Shaping a minibinder against a DUF2383 domain-containing protein

The target is a DUF2383 domain-containing protein from Bacillota, possibly a single domain of it: MVEPDTIKLLRECDAGIKMGISSIEEVLEYVHEKKLYQCLSDCMEKHEKLEKEIQEILKEYQDEGKEPGMMAKGMSWVKTNVRLVWNESDATIADLITDGCNMGVKSLGRYLNEYPEAEWKVKEIARKLIRLEEKLAEDLRIYL

The starting design is a helical minibinder of 93 residues: DDIDDLLDQFIDAAANGGDPDLFQKVFQRLLEALRRQFRRRIRRARSAREKARLKRRFRRLIIRFSSFLSGFNDDDARVFRRAFDDFLDEIDQ

Predicted complex (target, then binder):
Amino acid sequence: MVEPDTIKLLRECDAGIKMGISSIEEVLEYVHEKKLYQCLSDCMEKHEKLEKEIQEILKEYQDEGKEPGMMAKGMSWVKTNVRLVWNESDATIADLITDGCNMGVKSLGRYLNEYPEAEWKVKEIARKLIRLEEKLAEDLRIYL
Amino acid sequence: DDIDDLLDQFIDAAANGGDPDLFQKVFQRLLEALRRQFRRRIRRARSAREKARLKRRFRRLIIRFSSFLSGFNDDDARVFRRAFDDFLDEIDQ
């Protein structure tokens, strides 16, 4: 039996949202400007709300979801932490998070094309996540 | 600049698993760059408190970096471990 597009898309959203939350969490302690801290914290809260939506739907399908790959997490961690000990600055943080946002938008857009038969509610979650990432990248532009 | 390029090369070499000699060379250059940055920051630190903070940050990075790499390849682990241990010894001076 072939797995439905809905479950495949939902798993990728799950992995993507978890990676996004982790990436923001890792940089928060290094933020200098209060406005940047609030921007990242607010965005993380919105990601966490969307993660709850994802988990509720995963429960309906009795699916465990998907964790980000160990290689991707490890390399992201190394890049983030080396960059920050090298130059602990809000510009470095904005640069790192913007790269993550742009990659997330690209990946989710590709998944939406790959899984065209996914249910509307899961497609809408993917679109909400794209809008979140796009908004964050826009808001971070002044800190670059 | 240089650190961004080294990180990109390191990440590419690690992800592709292509040339183990290239990966080792890029790793050594990355670690040498980090050691130079550590020495510069310690020289410029104005207080014992600032020096202690720097040492904690670099130690945390090196320990976790070492732990991350030890999960990849036993053959590389021995070479990388000596380099990590040398850096940790320098931090603890």

Three binder helices meet a mostly helical stretch of the target. From the first, I3, L7, F10, I11 and A14 cover target M75, V78, K79, V82 and W86, while D4 pairs with target R83. The second brings A33, L34 and Q37 to target W86. The third lays F58, L61, R64, F65, F68 and F72 along the target from V85 back to M71, with R57 and R60 near target Y30.

All structures and outcomes here come from computation, and no affinity has been measured. Mutations are always in the binder, and each round is compared with the baseline, the best design so far.

What does F58Q+F68G do to the starting design? It ranks far worse. F58 lay against target V85, and F68 covered target G74, M75 and V78. The variant has no reliable pose, so its contacts are unknown. Losing hydrophobic surface is a plausible cause, though the two mutations cannot be separated here.

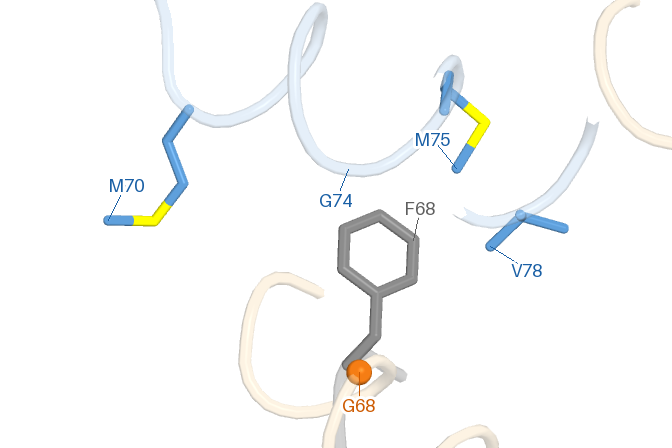
F68G, overlaid on the earlier pose beside target M70, G74, M75 and V78, with the old side chain gray, the new one orange and target residues blue. Each close-up shows one of several predicted models, with close polar atoms joined by dashes; the text goes by what most predictions agree on, which may be fewer bonds.

How does I11L+Q37R fare? The modelled interaction gets stronger. L11 touches target M75 and K79 as isoleucine did, and R37 preserves the packing and backbone hydrogen bond at target W86. Binder A15 now meets M75 as F10 leaves it, and binder R60 adds a salt bridge to target E26. A subtly improved fit may explain the gain, which belongs to the pair. Both mutations enter the baseline.

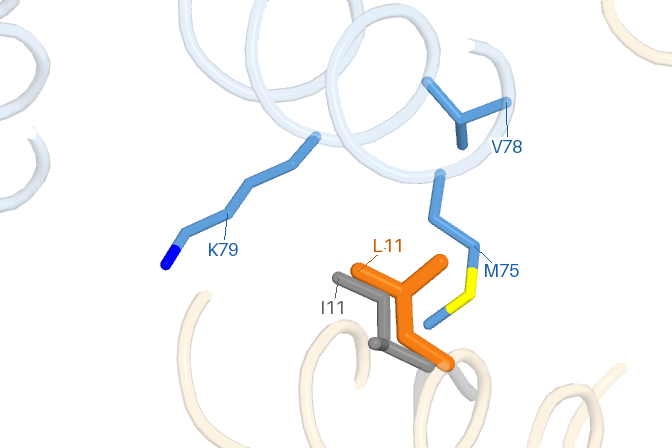
I11L beside target M75, V78 and K79.

What follows from F72H? It is predicted to diminish binding sharply. F72 rested on target M71, and the variant cannot be placed with confidence. Histidine is more polar than phenylalanine, but without a trustworthy pose the cause remains uncertain.

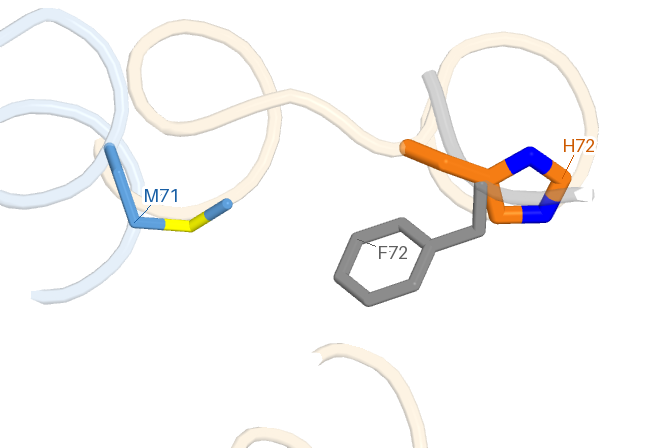
F72H, overlaid on the earlier pose beside target M71.

Where does D1E+R60K leave the design? It ranks about the same, so the baseline stays. Position 1 gives up a glancing touch on target W86. R60 had salt bridges to target E26 and E29 and a hydrogen bond to Y30, whereas K60 only grazes target W77. Those polar links appear dispensable here.

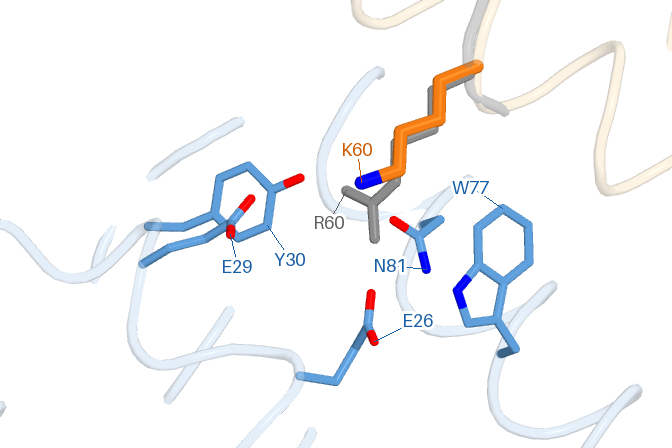
R60K with target E26, E29, Y30, W77 and N81.

And what of R41K+R60K? This pair ranks better and is carried forward. R41 had a hydrogen bond to the backbone of target V85, while K41 just brushes V85 and W86. K60 again loses the arginine's polar links, lightly touching target Y30 and W77. The contacts do not explain the gain. The previous round hints that R41K matters, but it is never tested alone.

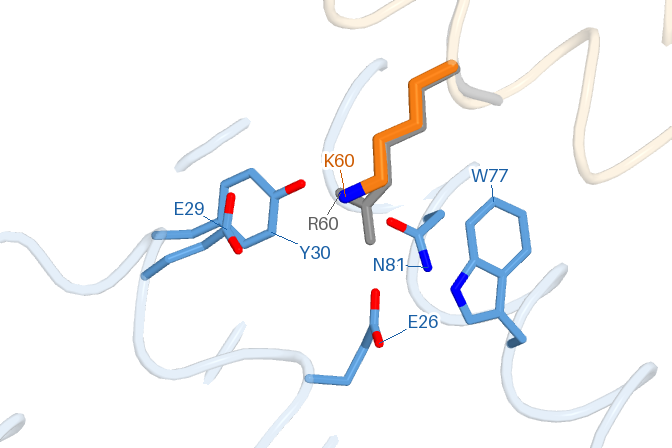
R60K amid target E26, E29, Y30, W77 and N81.

Does D4N+Q24I alter the prediction? Hardly, and neither mutation is kept. N4 replaces the salt bridge to target R83 with a hydrogen bond and still packs against it, so a neutral polar partner seems adequate. Position 24 has no lasting target contact before or after.

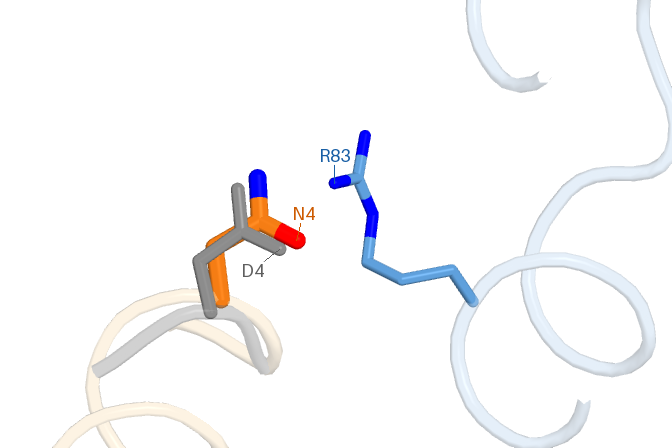
D4N next to target R83.

What happens with I3V+F68G? The modelled interaction gets weaker. The shorter V3 keeps target W86 but no longer reaches V82, which binder L34 also leaves. G68 gives up all the ring's packing on target M71, G74, M75 and V78, though binder F10 picks up V78. Both variants containing F68G fall behind, suggesting that this patch favors a large side chain, although each carries another mutation.

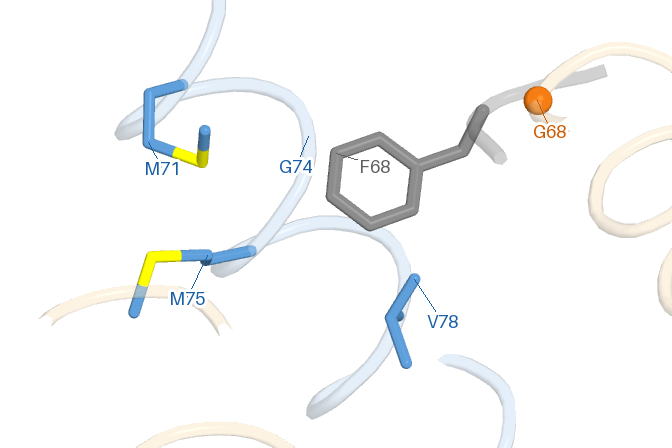
F68G with target M71, G74, M75 and V78.

How does L11I+L61Y compare? It ranks much worse. Restoring isoleucine at 11 keeps target M75 but drops K79. L61 sat among target W77, N81, V82 and V85; Y61 retains only V85 of these and meets Y30 and L84 instead. Tyrosine may be too bulky for the leucine's place, though the reversal at 11 could contribute as well.

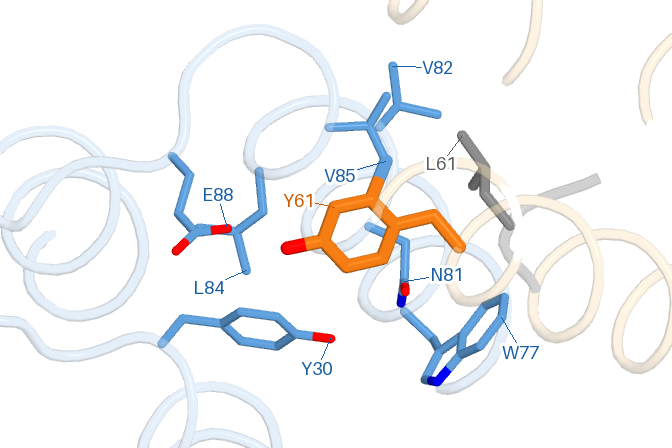
L61Y among target Y30, W77, N81, V82, L84, V85 and E88.

What is the effect of R64G? It is predicted to boost binding and joins the baseline. R64 packed against target W77, which glycine scarcely touches. Binder K60 now lies against W77 and forms a salt bridge with target E26. Glycine usually costs helix stability, but removing the long arginine may give K60 room to settle.

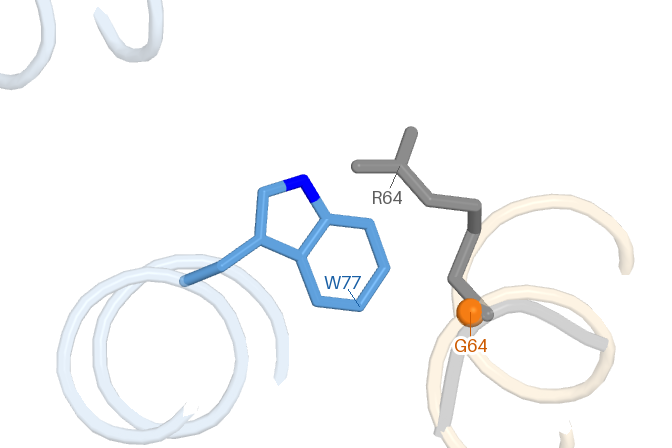
R64G beside target W77.

What comes of D1E+E50D? The ranking is essentially unchanged, and the baseline stands. Both swaps preserve a negative charge, and neither position holds a steady contact with the target in either form.

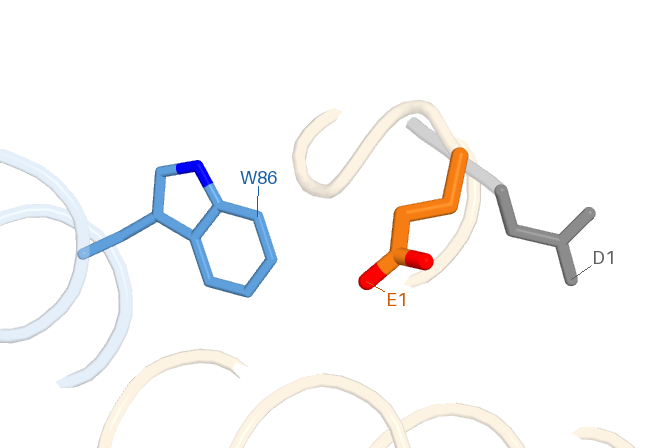
D1E near target W86.

How does Q28L+F72H turn out? It ranks level with the baseline and is not adopted. Position 28 stays off the interface, and H72 packs on target M71 as phenylalanine did. This contrasts with the steep fall for F72H alone. Both the baseline and the accompanying mutation differ, so histidine's acceptability seems to depend on context, in a way the contacts leave unexplained.

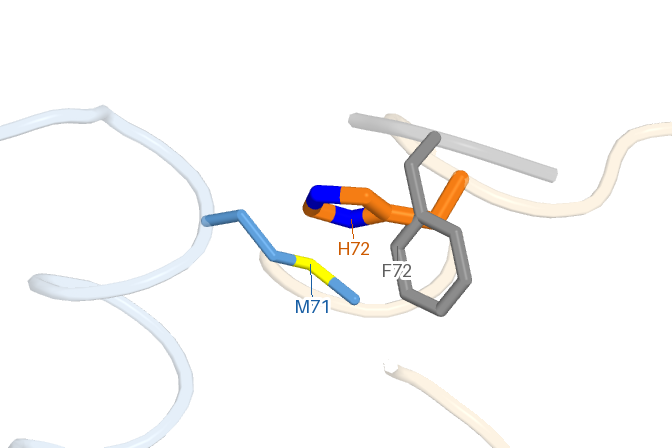
F72H next to target M71.

Does A48R+L69M shift anything? The modelled interaction stays much as it was, and the pair is set aside. Both positions lie in the third helix without engaging the target, so the added charge and the hydrophobic swap find no partner there.

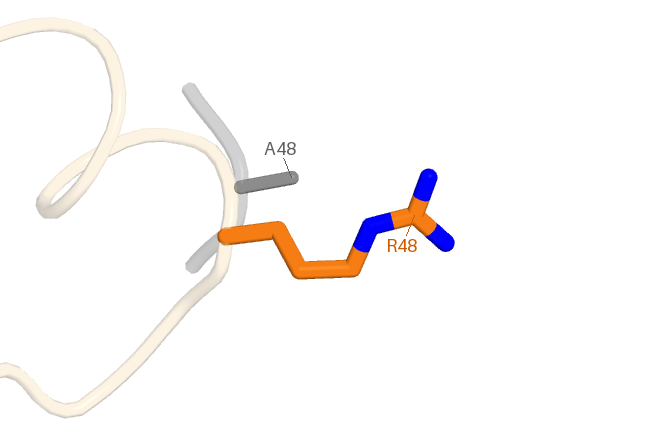
A48R, with no target residue close enough to draw.

What does F58A bring? Predicted binding drops steeply. Alanine loses the ring's contact with target V85, and binder L61 comes away from both V82 and V85. New contacts from binder F10, L34 and F38, to target V78, W86 and V85 respectively, do not compensate. This single mutation suggests that F58 both covers V85 and helps seat L61, consistent with the earlier result for F58Q+F68G.

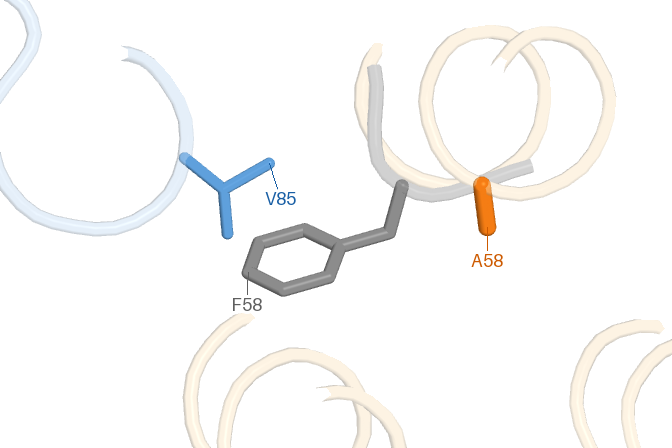
F58A beside target V85.

What about Q9E? It makes no real difference to the ranking and is not retained. This first-helix position has no persistent target contact as either glutamine or glutamate, which probably explains why the extra charge is tolerated.

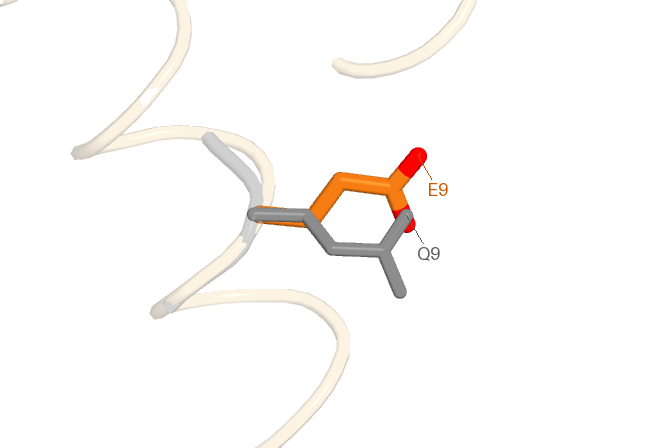
Q9E, with no target residue within drawing range.

Where does L34S+R57F land? It ranks far below the baseline. Small, polar S34 loses the leucine's packing on target V82 and only skims W86. F57 keeps target Y30 and reaches L84 and V85, but forfeits the salt bridge to E29. Binder L61, F68 and F72 also lose hold of target V85, M75 and M71, respectively. Either mutation could be unsettling the third helix's fit.

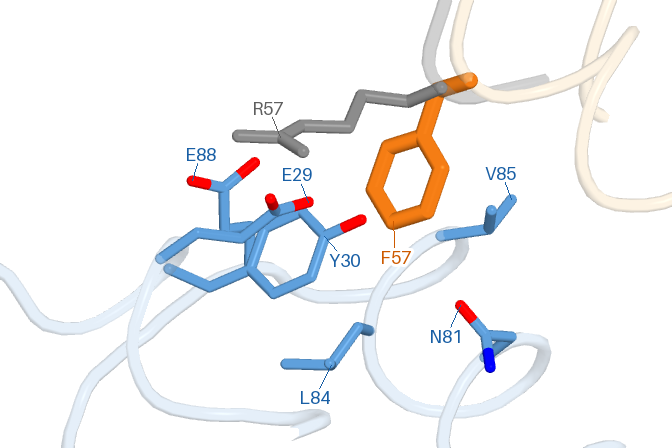
R57F with target E29, Y30, N81, L84, V85 and E88.

How does S70V+N73F perform? Predicted binding holds roughly steady, so the baseline remains. Binder position 70 stays clear of the target. F73, in a loop, gains packing on target M71, and binder F72 reaches target M70, but this added coverage at the rim brings no evident benefit.

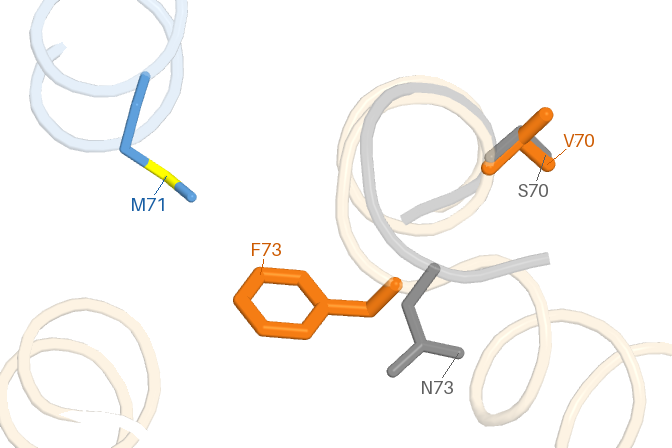
N73F and S70V near target M71.

The best design overall carries I11L+Q37R+R41K+R60K+R64G. It ranks far better than the start, and its interface is predicted with confidence: DDIDDLLDQFLDAAANGGDPDLFQKVFQRLLEALRRRFRRKIRRARSAREKARLKRRFRKLIIGFSSFLSGFNDDDARVFRRAFDDFLDEIDQ

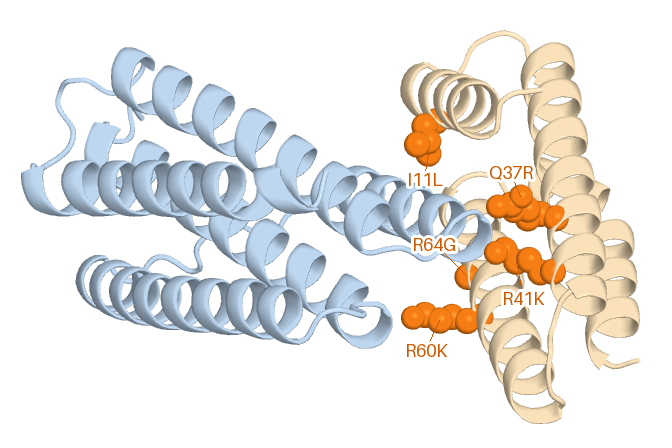
The final complex, with the target pale blue, the binder pale orange and side chains that differ from the start as orange spheres.

The predictions favor a binder that covers the target's hydrophobic strip from M71 to W86. Large nonpolar side chains carry the center: F58 on target V85, L61 on V82 and V85, F65 on V78, and F68 across M71, G74, M75 and V78. Aliphatic I3, L7 and L34 share target V82, and L11 covers M75, V78 and K79. The clearest single-mutation evidence is for F58; the others rest on paired mutations or contacts alone.

Around the edge, the models favor R37 at target W86, an acidic or neutral polar residue at 4 facing target R83, and basic R53, R57 and K60 toward target E88, E29 and E26. Glycine is preferred to arginine at 64, apparently leaving target W77 to K60, and lysine at 41 is part of a favorable pair.

The predictions argue against shrinking F58 or F68, and against the combinations that put tyrosine at 61, or serine at 34 with phenylalanine at 57. Phenylalanine is the safer choice at 72. Mutations away from the interface, or extra packing at its rim, offer little predicted gain.